The target is the HTH-type transcriptional regulator MhqR from Bacillota: MAENLSLKAFVVLMKSSKTIQERVKQDIQSYGMKTSEFAILETLFHKGRQTVRQISEAVLINTGSITYVIDKLETKGLLEREHCKEDRRVVYIQITNKGTELMQEIFPKHQQVIEDLFEGVSKEDMRVVIETLKKVGLKA

The starting binder is an antibody Fv: VH: QVQLVQSGAEVKKPGASVKVSCKAFGYTFTDHVIHWVRQAPGQGLEWVGWISPRFDITNYAQKFQGRVTMTRDTSISTAYMELSRLRSDDTAVYYCARRDKKKFALDIWGQGTMVTVSS VL: DIQMTQSPSSVSASVGDRVTIACRASESIYSYLNWYQQRPGKAPQLLIYAASKLHSGVPSRFSGSGSGTDFTLTINSLQPEDFATYYCQQSLVVPMTFGGGTKLEIK

Here is the predicted structure of the unmutated complex.
Amino acid sequence: MAENLSLKAFVVLMKSSKTIQERVKQDIQSYGMKTSEFAILETLFHKGRQTVRQISEAVLINTGSITYVIDKLETKGLLEREHCKEDRRVVYIQITNKGTELMQEIFPKHQQVIEDLFEGVSKEDMRVVIETLKKVGLKA
Amino acid sequence: QVQLVQSGAEVKKPGASVKVSCKAFGYTFTDHVIHWVRQAPGQGLEWVGWISPRFDITNYAQKFQGRVTMTRDTSISTAYMELSRLRSDDTAVYYCARRDKKKFALDIWGQGTMVTVSS
Amino acid sequence: DIQMTQSPSSVSASVGDRVTIACRASESIYSYLNWYQQRPGKAPQLLIYAASKLHSGVPSRFSGSGSGTDFTLTINSLQPEDFATYYCQQSLVVPMTFGGGTKLEIK
């Protein structure tokens, strides 16, 4: 009964993850965006053009839901579809100049908010957390 | 001279709508977000919402969701706030204000528009 | 919503005095805190952004400090034009709530 560190670590991880996710959602909402919209634009902004499957894998949204969000963003002119020149069966999604400008305006504050979440946490401890969670997640 | 100039005072009956305009001068209208803030007589400041003129993206305080609509016309550098189904407790001075994108603060304010709602 | 509480609600002071106004957030807003001055019958004007940075043209007798939940606006050597109402505002999340205001009156 004493010192079940696995159970304690699990509870702390879940509670802290919930708190962090809520703060991040609140930040994204302050830009007038939904979490799903931001996740797609962020992926394209940093990784360049992607297929729908690649986006779905990056943002953990099922393909049906992600297509709806992509259509909505395309209607807003923030991203666009492009056929692969080498294989016309492949359709890429890429961020537009308008979408890039939007992300350039909002991402610096978003990044600062993420950094502020870890205020008072040393770089050494952050590295330990990253490596530890990789070990746990890779077992899945 | 950087400034925001708002439309004139309005007197409305309960249930009506009002549309306040806010015209920008001396800066690139699409470079900065426009906030709307109100102040009832003798009271403090209350945030209503904001609009990005470049992207036509809006965000409204929950209290006003469903009653407020913020729009803009970039060709004349003008933002608008429309408030519908007015009640007497909507009587206030309505300000537009520019959010400086680097400071994340309201650095330029309009002169205010008094909206009076009375039966 | 993040509640912003200002204290005191009013203060009487003389020209030359040092005045301190407090602002408290209901949860951490890090340094996402702005201060505004509103003279009677006028629109608010920005004084301080990012908790401690002076807006251009604001006299150096104004200073801001704090982070997290507790913030302070200080006016050193009060001038006649400083008699106004002061508001804090958090800019971390929507709604971008204001404090209730602190009215600074001449003694």

HC and LC mark the binder's heavy and light chains, numbered sequentially along each chain rather than by an antibody scheme. All structures and binding effects here are model predictions, not experimental findings.

The site is mostly helical and draws mainly on two stretches of the target, R23 to M33 and K98 to E119. CDR-H2 lies against target Q29, Y31, G32, K98, E101 and L102, while CDR-H3 reaches target K109. CDR-L1 and CDR-L3 cover target R23, Q26, S30, K109, V113 and D116. Each variant is compared with the baseline, the best design so far.

We begin with LC S91N in CDR-L3, where the serine only grazes target K109. This variant is predicted to lose affinity, so the serine stays. The complex cannot be modelled reliably, leaving the cause open, though the larger amide may fit poorly within the loop.

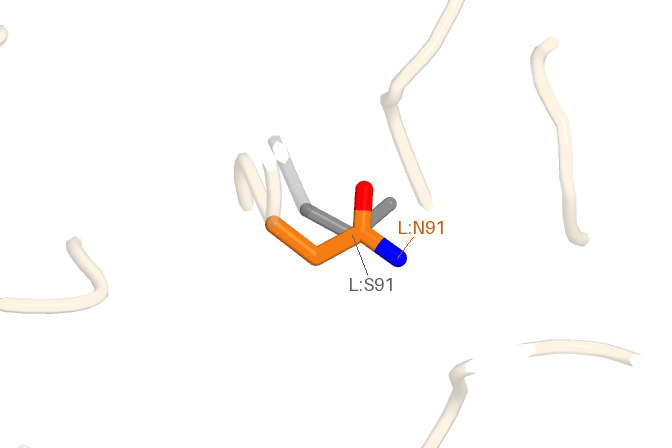
LC S91N is shown with the old side chain in gray and the new in orange; target residues, blue in close-ups, are too distant to appear here. These views use one predicted model apiece and draw its polar contacts as dashes; the text goes by what most predictions agree on, which may be fewer bonds.

HC V33I enlarges a CDR-H1 residue that has no consistent contact with the target. In the modelled complex, this is an affinity-reducing change, and it is dropped. No dependable binding geometry emerges to explain the loss. One possibility is that the extra methyl group disturbs neighbouring loops.

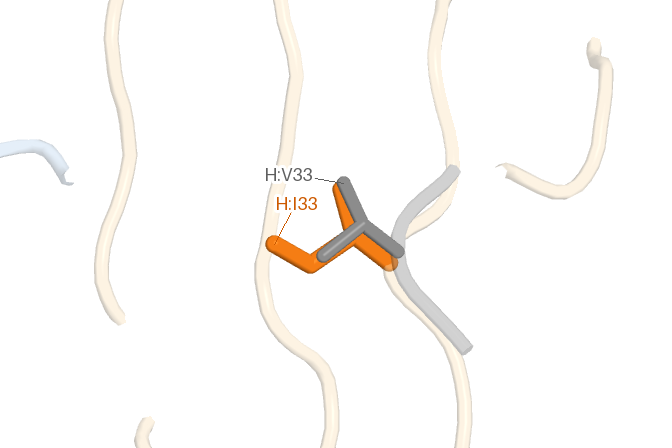
HC V33I is shown, with no target residue near enough to draw.

HC I57L changes a CDR-H2 residue that rests against target G32 and L102. Under this mutation, the interface is expected to become stronger, and the variant becomes the baseline. Leucine keeps the contact with target L102 but no longer packs against G32. Since the two side chains are isomers, the benefit probably comes from shape: branching farther from the backbone may suit this hydrophobic patch better.

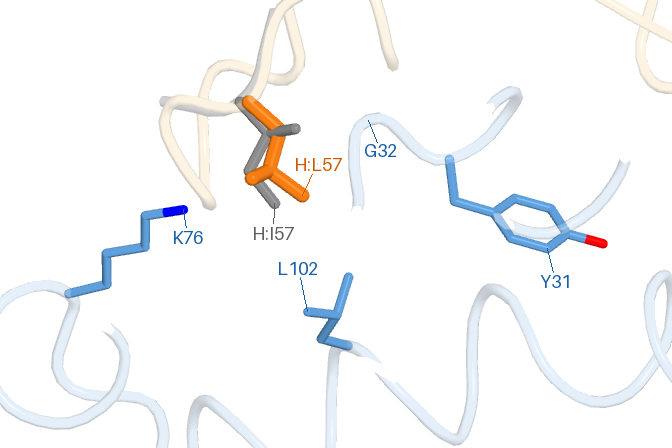
HC I57L is shown with target Y31, G32, K76 and L102.

Also in CDR-H2, HC F55K replaces a ring that lies against target K98, E101 and L102. Applied to the baseline, it is predicted to disfavor binding strongly, and phenylalanine is retained. The lysine's contacts cannot be assigned with confidence. The ring probably covers target L102 and the aliphatic parts of its charged neighbours, a job poorly suited to a flexible, charged side chain.

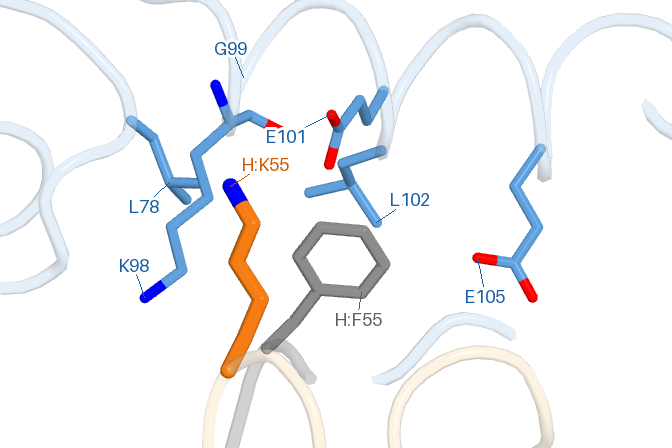
HC F55K is overlaid on the baseline pose, with target L78, K98, E101, L102 and E105.

HC L57G removes the side chain that contacts target L102. After this mutation, the computed affinity is much lower, so leucine stays. There is no trustworthy bound structure to inspect, but glycine offers no side chain for packing and makes a backbone more flexible. Either effect could contribute.

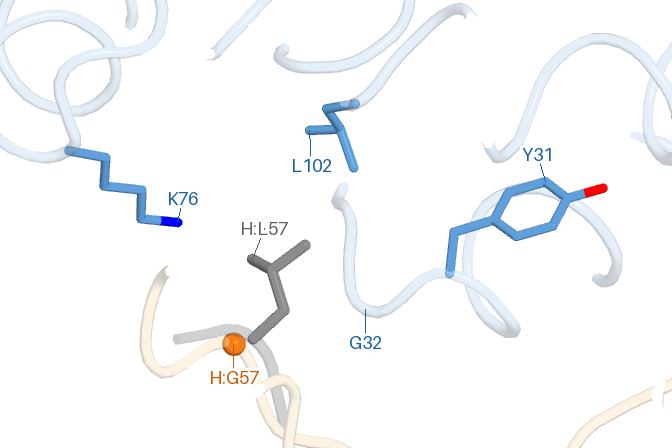
HC L57G is overlaid on the baseline pose, with target Y31, G32, K76 and L102.

HC R54Y replaces the CDR-H2 arginine that forms a salt bridge with target E101. The resulting interface is predicted to be far less stable, and the mutation is set aside. The variant's placement is uncertain. A neutral tyrosine cannot form the ion pair, which is a likely source of the loss.

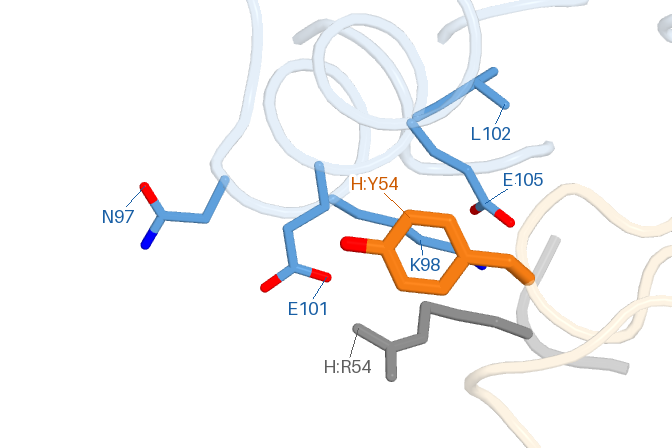
HC R54Y is overlaid on the baseline pose, with target N97, K98, E101, L102 and E105.

HC N59R alters a CDR-H2 asparagine that hydrogen bonds to the backbone of target Q29. This variant is predicted to lose a great deal of affinity, so the baseline stands. No reliable complex is obtained. A backbone partner has little freedom to move, and arginine may simply be too long to meet it where the short amide does.

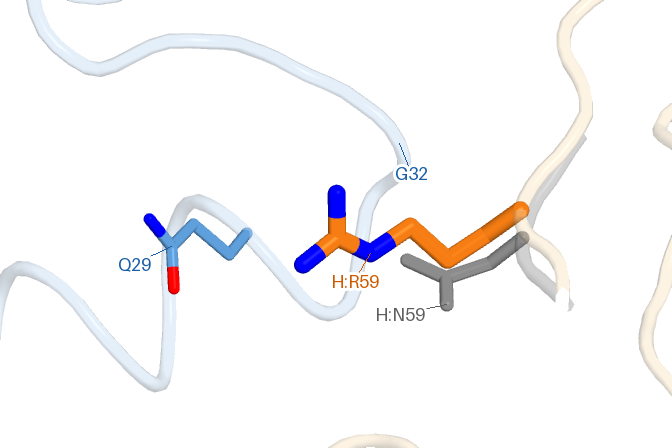
HC N59R is shown with target Q29 and G32.

HC F55S puts a small polar residue in place of the ring touching target K98, E101 and L102. For the complex, this is computed to be a strongly affinity-reducing change, and it is not kept. The new contacts are again uncertain. Serine is uncharged, so the explanation it most plausibly shares with lysine is the loss of a broad nonpolar surface.

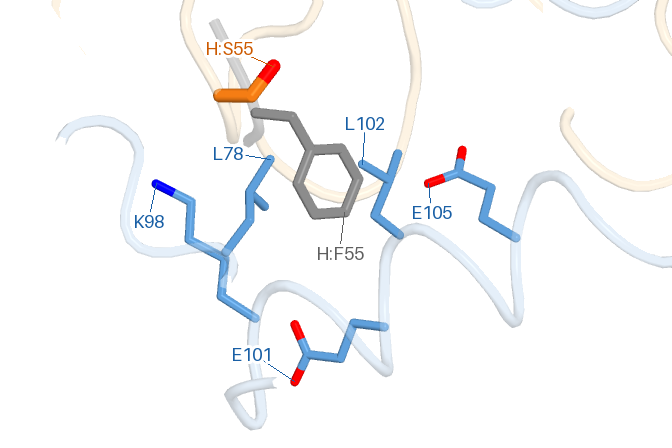
HC F55S is overlaid on the baseline pose, with target L78, K98, E101, L102 and E105.

In CDR-L1, LC Y32Q replaces a tyrosine that lies against target K109 and hydrogen bonds to target D116. Under this mutation, the interface is expected to become much weaker, and tyrosine remains. The model yields no convincing bound arrangement. Glutamine can donate hydrogen bonds, but it probably lacks the reach and flat surface needed to serve both partners.

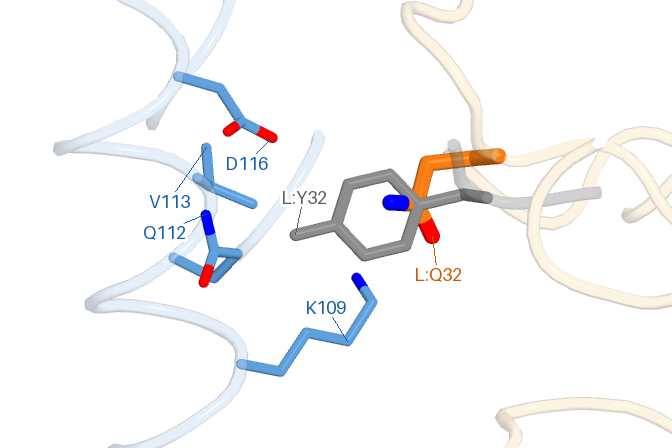
LC Y32Q is shown with target K109, Q112, V113 and D116.

LC Y32M substitutes a flexible hydrophobic side chain for the same tyrosine, beside target K109 and D116. Applied to the baseline, it strongly disfavors predicted binding and is dropped. Where methionine would sit is unclear. The result suggests that hydrophobicity alone cannot stand in for a rigid ring with a polar tip.

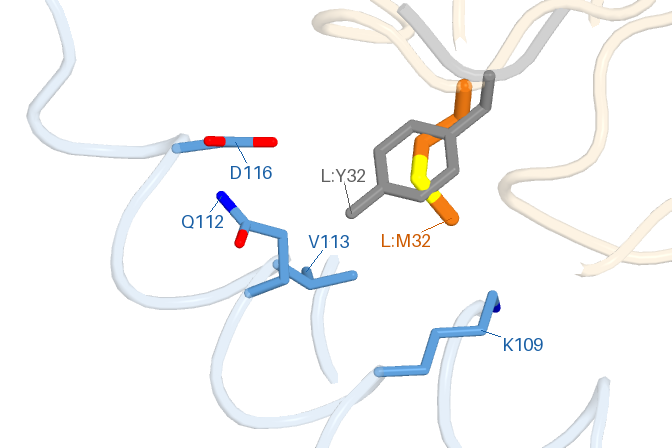
LC Y32M is shown with target K109, Q112, V113 and D116.

LC V93Q changes a CDR-L3 valine that leans on target Q26. After this mutation, the predicted affinity is about the same, and the baseline keeps valine. Glutamine still contacts target Q26, so this position seems to accept either chemistry. Elsewhere, the salt bridge between LC E27 and target R23 disappears, suggesting that this pair is not essential.

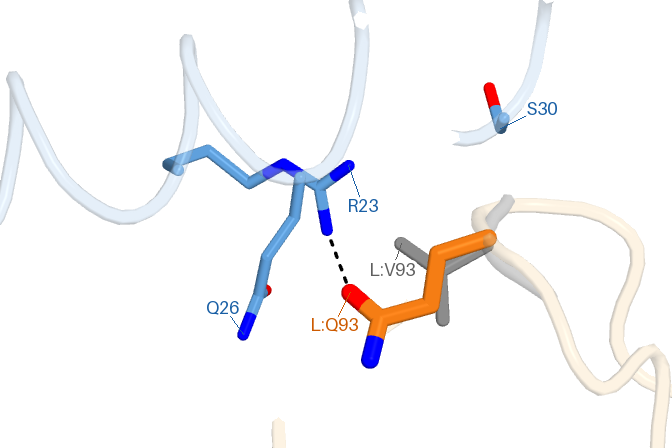
LC V93Q is shown with target R23, Q26 and S30.

HC F55Y adds a hydroxyl to the ring nestled against target K98, E101 and L102. The interface is predicted to be far less stable afterwards, so phenylalanine stays. With no dependable structure, we can only infer that the hydroxyl is crowded or buried without a partner. Aromaticity appears insufficient: lysine, serine and tyrosine all bring a polar group to a position that seems to favor a nonpolar ring.

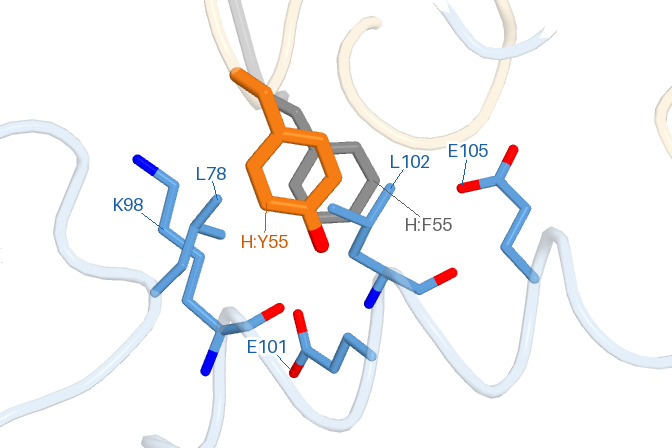
HC F55Y is overlaid on the baseline pose, with target L78, K98, E101, L102 and E105.

HC T58L changes a CDR-H2 threonine that only brushes target G32. This variant is predicted to gain affinity, and the mutation joins HC I57L in the baseline. Leucine makes the same glancing contact, so direct packing does not explain the gain. In CDR-H3, however, HC K101 now rests against target E105, which may reflect a small shift in how the binder sits.

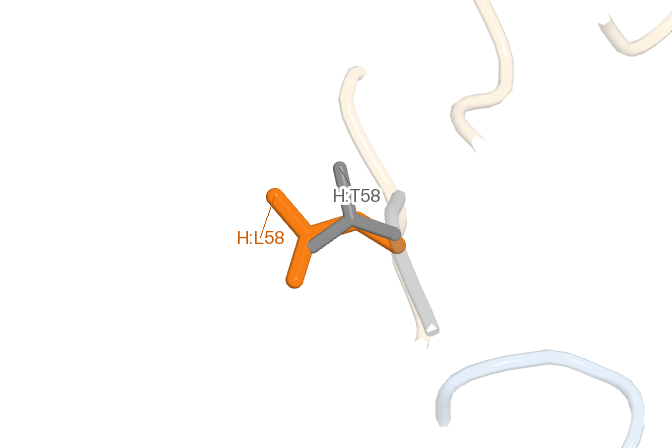
HC T58L is shown, with no target residue near enough to draw.

LC Y32A truncates the tyrosine, which in the current baseline packs against target K109 and V113. In the modelled complex, this is a strongly affinity-reducing change, and it is rejected. Alanine makes no lasting contact with the target. Taken with glutamine and methionine, it points to a need for the tyrosine side chain, though these variants do not separate the ring's role from the hydroxyl's.

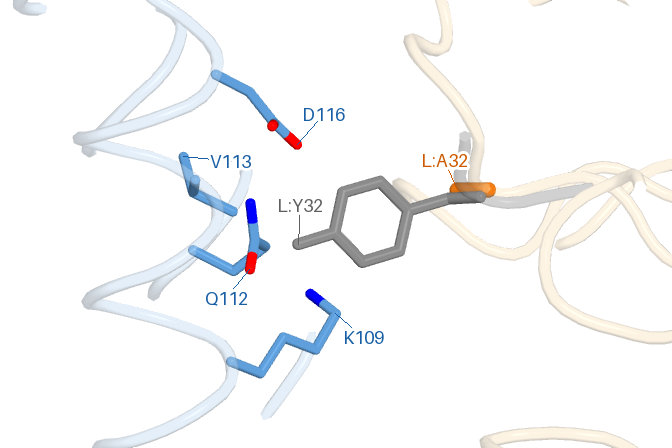
LC Y32A is shown with target K109, Q112, V113 and D116.

In CDR-H3, HC F104W enlarges a ring that contacts target K109. Under this mutation, the interface is expected to become much stronger, and the variant becomes the baseline. Tryptophan keeps target K109 and also reaches target Y31 and I106. The larger indole probably fills space that phenylalanine leaves open, bridging the two stretches of the site.

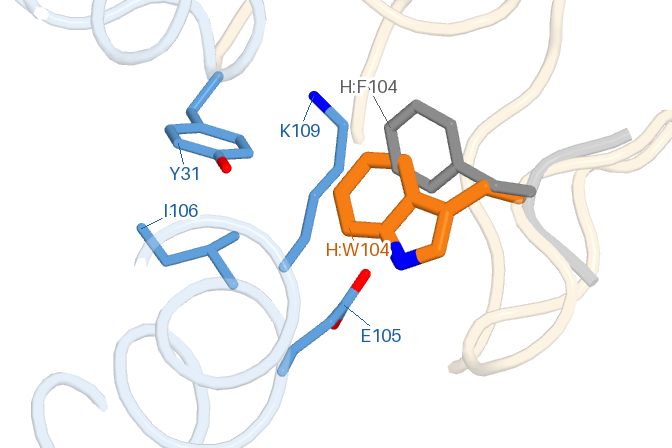
HC F104W is shown with target Y31, E105, I106 and K109.

LC S28I replaces a CDR-L1 serine that has no persistent target contact. Applied to the baseline, it is predicted to be roughly binding-neutral and is not carried forward. Isoleucine just skims target R23, while a salt bridge appears elsewhere between HC R99 and target E105. These contacts bring no clear net benefit, perhaps because one is marginal and the other costs about as much in desolvation as it returns.

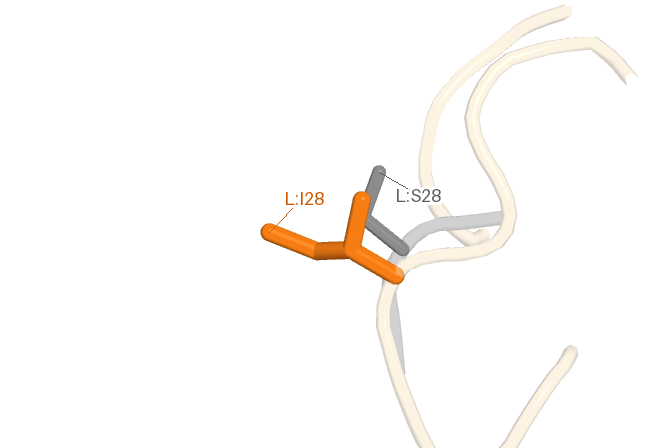
LC S28I is shown, with no target residue near enough to draw.

The best design carries HC I57L, T58L and F104W. Its interface is modelled with confidence, and it is predicted to bind far better than the starting design.

Its sequence is: VH: QVQLVQSGAEVKKPGASVKVSCKAFGYTFTDHVIHWVRQAPGQGLEWVGWISPRFDLLNYAQKFQGRVTMTRDTSISTAYMELSRLRSDDTAVYYCARRDKKKWALDIWGQGTMVTVSS VL: DIQMTQSPSSVSASVGDRVTIACRASESIYSYLNWYQQRPGKAPQLLIYAASKLHSGVPSRFSGSGSGTDFTLTINSLQPEDFATYYCQQSLVVPMTFGGGTKLEIK

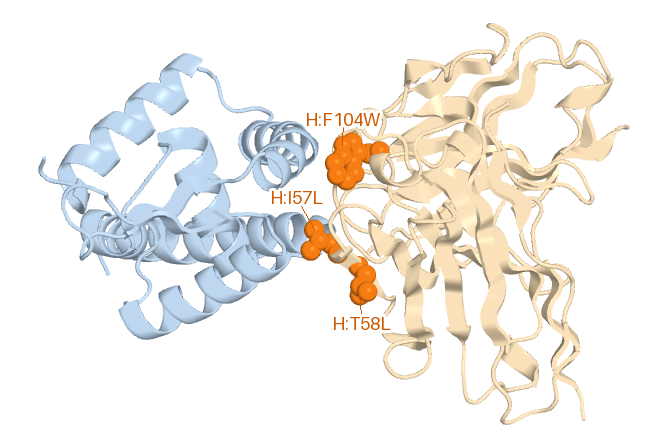
The final complex is shown with the target in pale blue, the binder in pale orange and the side chains that differ from the start as orange spheres.

For this target, the predictions favor well-fitted hydrophobic and aromatic side chains, flanked by specific polar contacts. Tryptophan is preferred at HC 104, where it spans target Y31, I106 and K109. Around target L102, the favored residues are phenylalanine at HC 55 and leucine at HC 57, with leucine at HC 58 apparently helping indirectly. LC 32 favors tyrosine, which lies along target K109 and V113 and can hydrogen bond to target D116. The polar residues to keep are HC R54, paired with target E101, and HC N59, bonded to the backbone of target Q29 and G32. HC W50 and LC Y30, L92 and V94 also line the interface, but no variant tests them.

The predictions disfavor polar groups at HC 55, even a single added hydroxyl, along with glycine at HC 57, tyrosine at HC 54, arginine at HC 59 and loss of the ring at LC 32. Modest enlargement at HC 33 or LC 91 is also unfavorable, although these positions make little or no target contact. There is more latitude at LC 28 and LC 93, where the mutations tried leave predicted affinity about the same.